An arginine projects from a strand of the bacterial large ribosomal subunit protein bL21, near a tyrosine and a patch of aliphatic side chains. With an adjoining loop, they form the target site for a nanobody. All structures and binding effects described here come from computer models, not from measurement.

Target: MYAIVETGGKQYRVSTGDQFNVEKLPGEVGTQVILDRVLLIGGEELKVGNPLVEGAKVKAEIIEQDKARKILVFRYKAKKNIRKRLGHRQPYTRLRVLAIEG

Starting nanobody: EVQLVESGGGLVQPGGSLRLSCAASGFTLDEYSMSWVRQAPGKGLEWVAVILPRGGMIDYVDSVKGRFTISRDNAKKSLYLQMNSLRAEDTAVYYCARHPRGKGSTSISGLVRGQGTLVTVSS

Predicted structure:
Amino acid sequence: MYAIVETGGKQYRVSTGDQFNVEKLPGEVGTQVILDRVLLIGGEELKVGNPLVEGAKVKAEIIEQDKARKILVFRYKAKKNIRKRLGHRQPYTRLRVLAIEG
Amino acid sequence: EVQLVESGGGLVQPGGSLRLSCAASGFTLDEYSMSWVRQAPGKGLEWVAVILPRGGMIDYVDSVKGRFTISRDNAKKSLYLQMNSLRAEDTAVYYCARHPRGKGSTSISGLVRGQGTLVTVSS
Repeated sequence: MYAIVETGGKQYRVSTGDQFNVEKLPGEVGTQVILDRVLLIGGEELKVGNPLVEGAKVKAEIIEQDKARKILVFRYKAKKNIRKRLGHRQPYTRLRVLAIEG
Repeated sequence: EVQLVESGGGLVQPGGSLRLSCAASGFTLDEYSMSWVRQAPGKGLEWVAVILPRGGMIDYVDSVKGRFTISRDNAKKSLYLQMNSLRAEDTAVYYCARHPRGKGSTSISGLVRGQGTLVTVSS
């Protein structure tokens, strides 16, 4: 049994026990979170949401949190284009799937 | 008026390939989840592949993973199923199916589908 969930504008195919990185979520390591935008549940039966599978959710645990990145100063010189791609990596949260309910 | 018309079926030897097409009209193809489903002789409908709206994820029944590829061309209003490494057990009528939009979910038998195209895999 697996689910396709949407969080942070991205879709993930997950099963119980899977680990995956998502856009940063609030909470400390060990916090349980609910992903309630379930687009599909698959396995023996297929449930496809319209767009969401009503009543479905994925319970997960935060197992790792990325640190906030240093803010870069954008206005360096008058004619210089200072919006470089330095350090543009988005913060992430790593989750472990505890249960798929739906 | 919603219409789905499947084509591309035929007789093929085991290990062969076919590409099925589905011409869609009366709706915006990219806004719906679309599936291929099949019915083997004397059997019920089986889900084969699904593609979610707007470049969403794709999924397959385990028995066809790595052999079949679903795709959609919104400009041509067409859904496709590329079938490779065909096996005798793939023999079926294949249907293009549109999932509804709205609350809840829908069983495979409740999908809007076309008349189907027959694929026979035989020596």

Numbering is sequential along each chain rather than by antibody convention. In the binder's CDR2, L52 rests on target I4 and L39, M57 lies across the target's strands, and D59 pairs with the arginine, target R13. The binder's CDR3 meets the target loop at V48 and N50, while its framework W47 covers target L46.

## Variant 1: positions 56, 59 and 101

The G56Y, D59L and R101Q variant may well bind less tightly than the starting design, the model predicts. Binder D59 hydrogen-bonds to target Y2 and forms a salt bridge with target R13, and leucine can do neither. That loss is a plausible cause, but the variant has no reliable pose and the swaps cannot be separated.

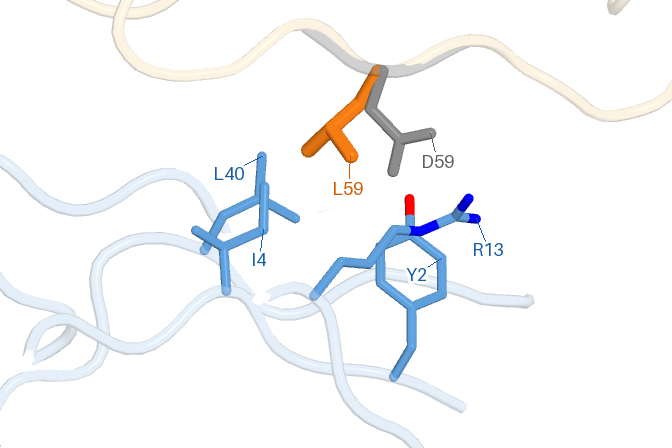
D59L laid onto the earlier design's pose, with the old side chain gray, the new one orange, and target Y2, I4, R13 and L40 blue. Throughout, dashed lines are the polar contacts of just the one model drawn; the text counts only contacts that most of the models share.

## Variant 2: positions 57 and 102

Given M57G and G102N, the model expects diminished binding. Binder M57 lies against target I4, Q11, Y12 and R13, and glycine has no side chain to fill that space. Binder G102 shares a backbone hydrogen bond with target N50, which asparagine might disturb, though the new contacts are uncertain.

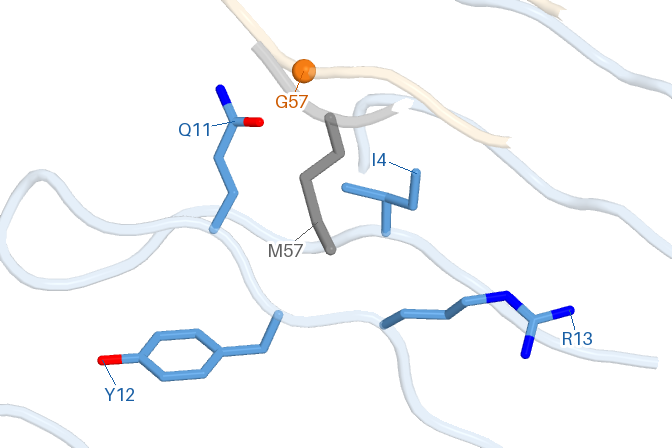
M57G beside target I4, Q11, Y12 and R13.

## Variant 3: positions 102 and 103

With G102Y and K103L, predicted binding is compromised. Binder K103 only grazes target N50 and E54, so it has little direct contact to lose. No clear pose emerges, but replacing the flexible glycine may hinder the backbone's approach to target N50.

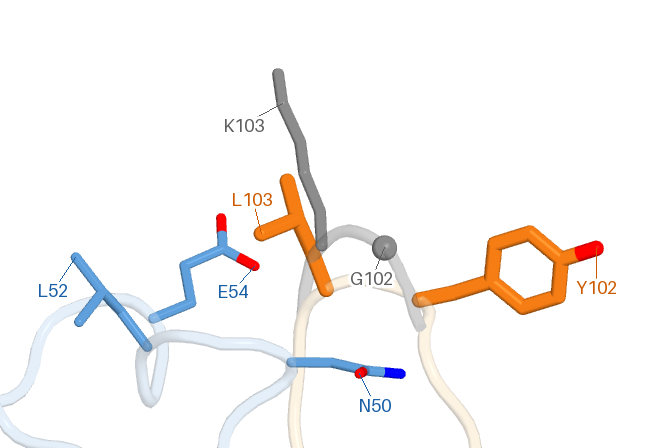
K103L and G102Y near target N50, L52 and E54.

## Variant 4: positions 59 and 100

In the model, D59R and P100N render the binder far less sticky. Arginine puts a positive charge where aspartate pairs with target R13, so repulsion is a likely contributor. Binder P100 scarcely meets target N50, although its ring may stiffen CDR3. The new arrangement is unresolved.

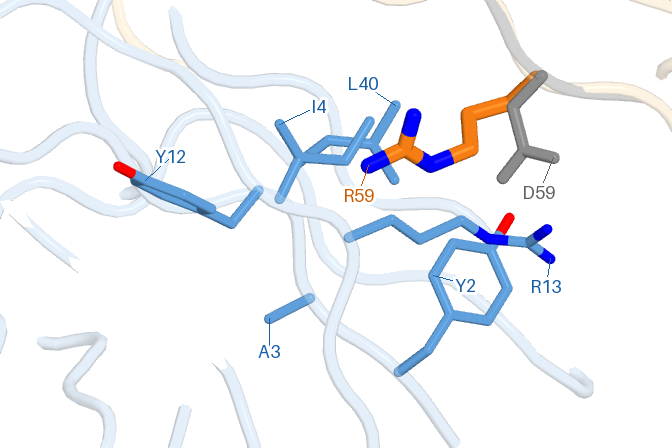
D59R laid onto the earlier pose, with target Y2, A3, I4, Y12, R13 and L40.

## Variant 5: positions 52 and 59

Taken together, L52D and D59N are predicted to bind far less tightly than the current lead, still the starting design. One swap offers a charge to the nonpolar target I4 and L39, and the other removes the charge facing target R13. Either could be costly, and the model cannot place the variant reliably.

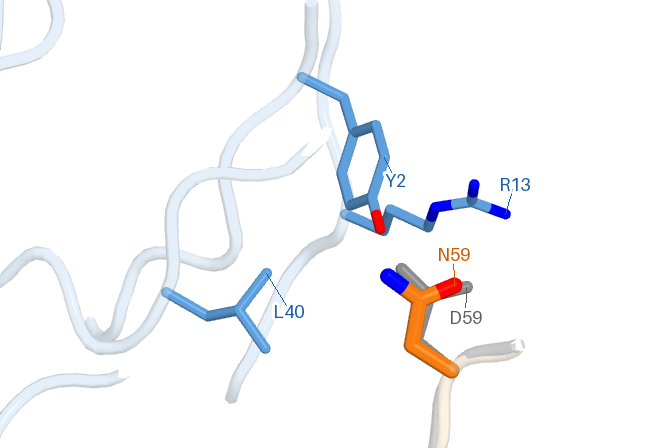
D59N laid onto the earlier pose, with target Y2, R13 and L40.

## Variant 6: positions 59 and 99

Given D59L and H99L, weaker binding is expected. The binder again gives up the carboxylate that engages target Y2 and R13, and it trades the flat ring against target V48 for a branched chain. Without a dependable pose, neither swap's share is clear.

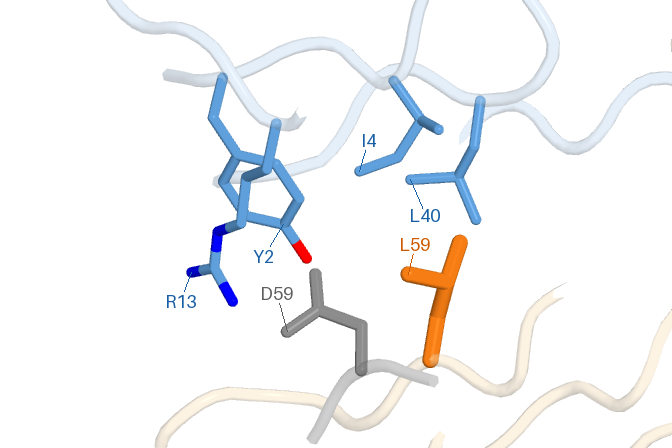
D59L among target Y2, I4, R13 and L40.

## Variant 7: positions 33, 101 and 102

If S33F, R101Y and G102R are made, computed binding suffers. Binder S33 and R101 only brush target V48 and N50, respectively. Aromatic rings could in principle extend those contacts, but no settled pose supports this, and losing G102 may again strain the binder's loop.

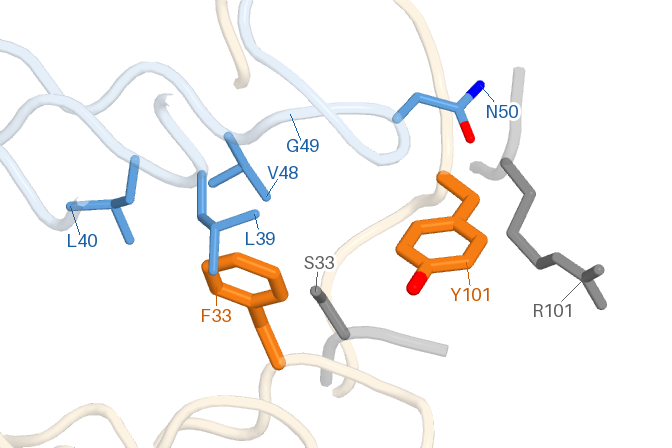
S33F and R101Y with target L39, L40, V48, G49 and N50.

## Variant 8: positions 33, 52 and 59

S33T, L52V and D59E leave the modelled binder far less sticky, although each swap is conservative. Valine has less reach toward target I4 and L39, glutamate lengthens the side chain facing target Y2 and R13, and threonine adds a methyl near target V48. The new geometry is uncertain, but the result suggests that shape matters as well as chemical class.

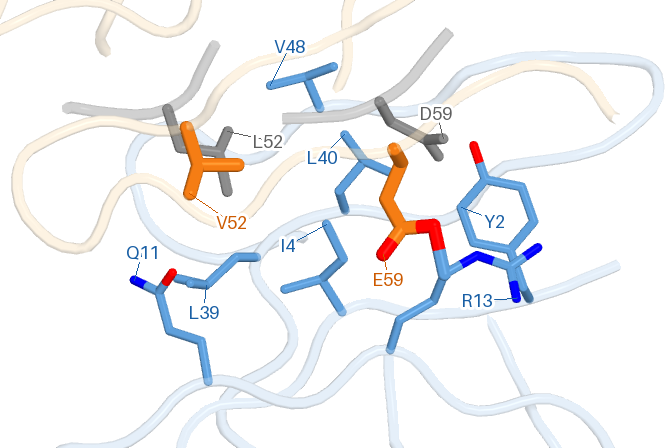
D59E and L52V with target Y2, I4, Q11, R13, L39, L40 and V48.

## Variant 9: positions 50, 100 and 105

The V50W, P100Q and S105N variant is predicted to bind less tightly than the current lead. All three original residues make only glancing contact, binder V50 with target L40 and V48. Tryptophan may be too large for that space, though there is no trustworthy pose to confirm crowding.

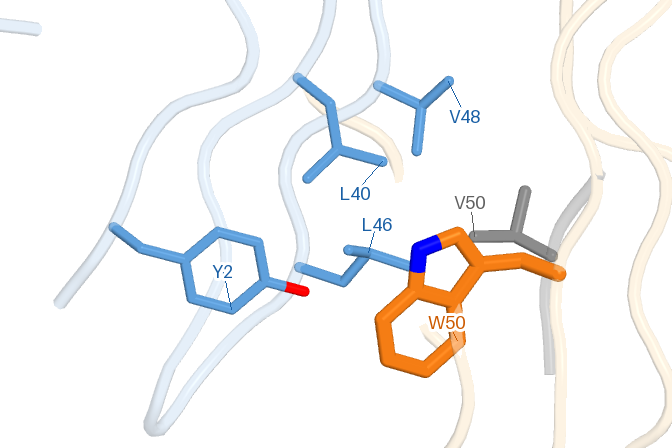
V50W near target Y2, L40, L46 and V48.

## Variant 10: positions 52 and 100

Given L52F and P100N, the model expects reduced binding and finds no convincing placement. Phenylalanine keeps the nonpolar character facing target I4 and L39 but changes the shape. Leucine may fit there better than aspartate, valine or phenylalanine, although none is tested alone.

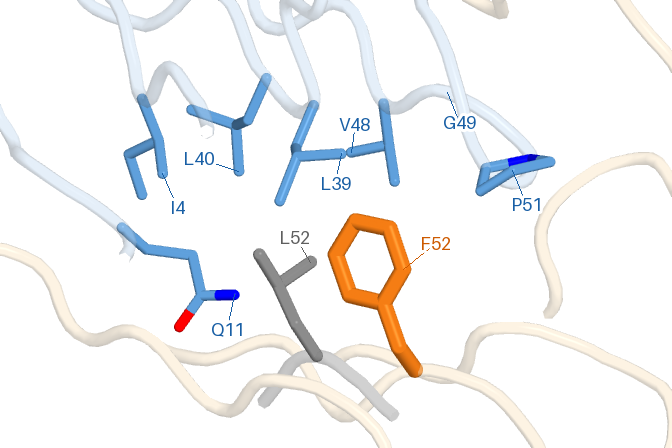
L52F with target I4, Q11, L39, L40, V48, G49 and P51.

## Variant 11: positions 50 and 99

With V50F and H99I, binding is predicted to weaken. An aromatic ring again replaces the small valine near target L40 and V48, while the histidine on target V48 is lost. The new contacts are unknown, but added hydrophobicity evidently does not suffice.

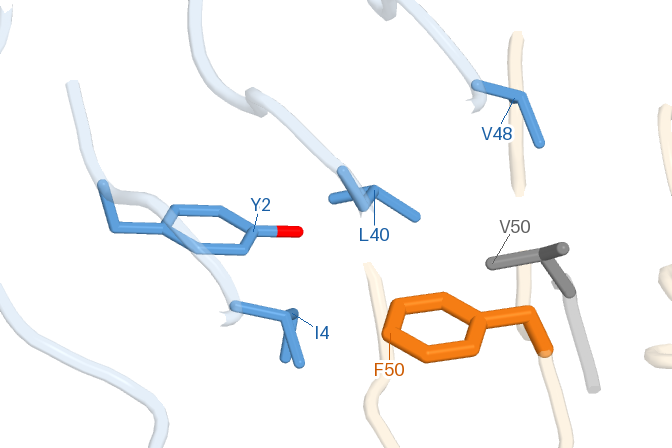
V50F beside target Y2, I4, L40 and V48.

## Variant 12: positions 105, 108 and 110

In the model, S105T, I108L and G110K leave the binder about as sticky as before. Binder S105 skims target K47 and V48, whereas threonine settles against K47. Binder positions 108 and 110 make no lasting contact before or after. These swaps are not kept.

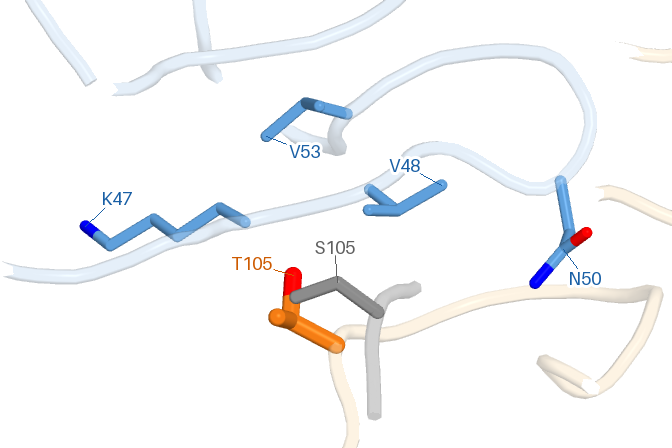
S105T with target K47, V48, N50 and V53.

## Variant 13: position 105

Taken alone, S105W is predicted to tighten binding. Tryptophan lies against target K47 and V53, where its broad ring probably covers nonpolar surface beyond the reach of serine or threonine. Binder T106 also gains a backbone hydrogen bond with target V48, while binder G104 loses its bond to target N50. This variant becomes the current lead.

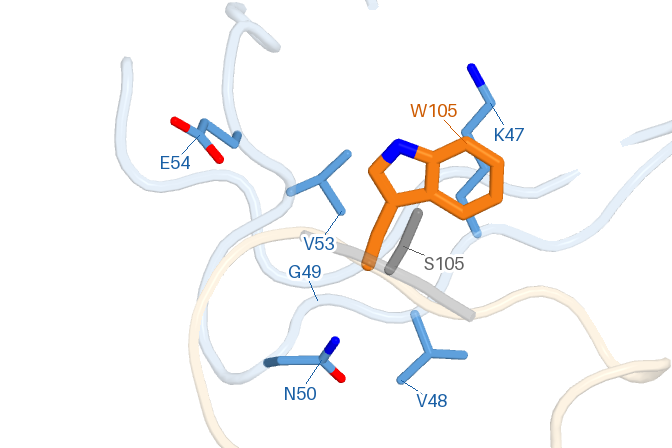
S105W with target K47, V48, G49, N50, V53 and E54.

## Variant 14: positions 107 and 108

Given S107Y and I108L, the model expects improved binding over the current lead. Tyrosine rests on target L46, which serine hardly reaches. Binder position 108 still has no steady contact, so the ring is the likelier contributor, though it is not isolated. Both swaps carry forward.

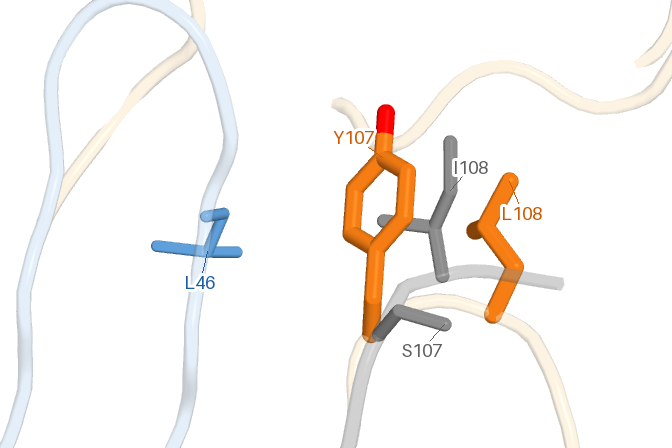
S107Y and I108L with target L46.

## Variant 15: positions 58, 103 and 106

If I58T, K103R and T106S are added, predicted binding improves. Where lysine only grazes target N50, binder R103 makes a backbone hydrogen bond to it and leans on target E54, whose charge suits arginine. Binder S106 keeps threonine's bonds to target V48 and N50 and adds one to the V48 backbone.

Binder position 58 loses its backbone bond to target R13 and just brushes target I4. Nearby, binder L52 reaches target L40, binder P53 makes a backbone hydrogen bond to target Q11, and binder R54 forms a salt bridge with target E6. The gain may thus be spread across both loops, and all three swaps are kept.

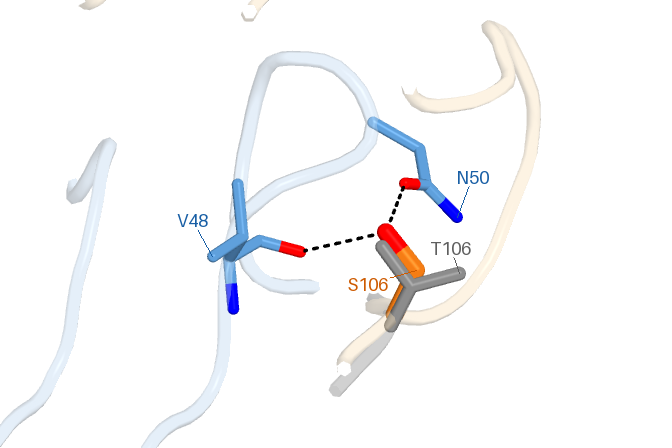
T106S beside target V48 and N50.

## Variant 16: positions 103, 105 and 106

R103K, W105D and S106T render the modelled binder far less sticky than the current lead. Two swaps restore earlier residues, and the other removes the ring from target K47 and V53. Aspartate might in principle pair with that lysine, but it cannot replace the nonpolar cover. No reliable pose apportions the loss, and the swaps are dropped.

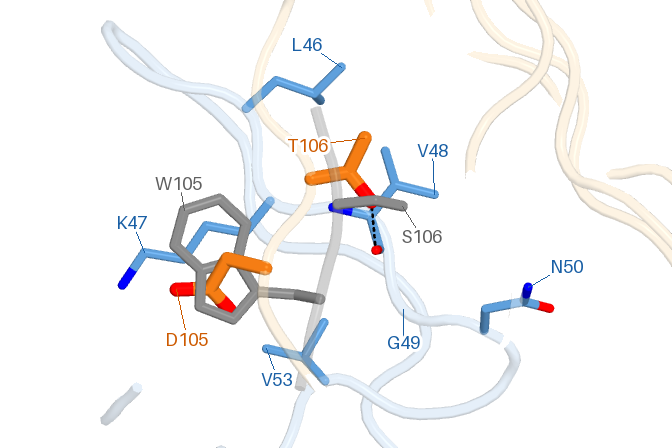
W105D and S106T with target L46, K47, V48, G49, N50 and V53.

## The resulting design

The best design is variant 15, which carries I58T, K103R, S105W, T106S, S107Y and I108L. It is predicted to bind far better than the start, with a confidently modelled interface.

Final nanobody: EVQLVESGGGLVQPGGSLRLSCAASGFTLDEYSMSWVRQAPGKGLEWVAVILPRGGMTDYVDSVKGRFTISRDNAKKSLYLQMNSLRAEDTAVYYCARHPRGRGWSYLSGLVRGQGTLVTVSS

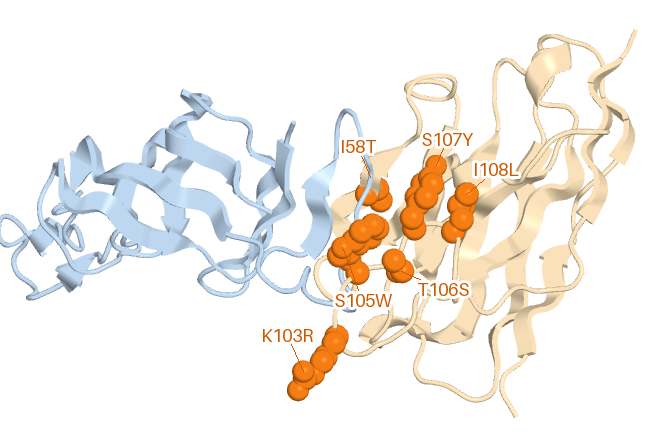
The whole final complex, with the target pale blue, the binder pale orange, and side chains that differ from the start as orange spheres.

## What the target asks of a binder

Against the target's strands, the predictions favor binder L52 and M57 as nonpolar cover around target I4, binder R54 opposite target E6, and aspartate at binder position 59. That aspartate retains its hydrogen bond to target Y2 in the final model but not its salt bridge with target R13, so its value may go beyond charge.

Along the target's loop, they favor aromatic side chains: binder W105 on target K47 and V53, binder Y107 and W47 on target L46, and binder H99 on target V48. Small residues at binder positions 102 and 106, with arginine at 103, supply hydrogen bonds along target V48 to N50.

The predictions disfavor variants that replace binder L52, M57, D59, H99, P100 or G102, put an aromatic ring at binder position 50, or put aspartate at 105, though all these cautions rest on combined swaps. Overall, they favor keeping the central CDR2 side chains while extending CDR3's aromatic contact with the target loop.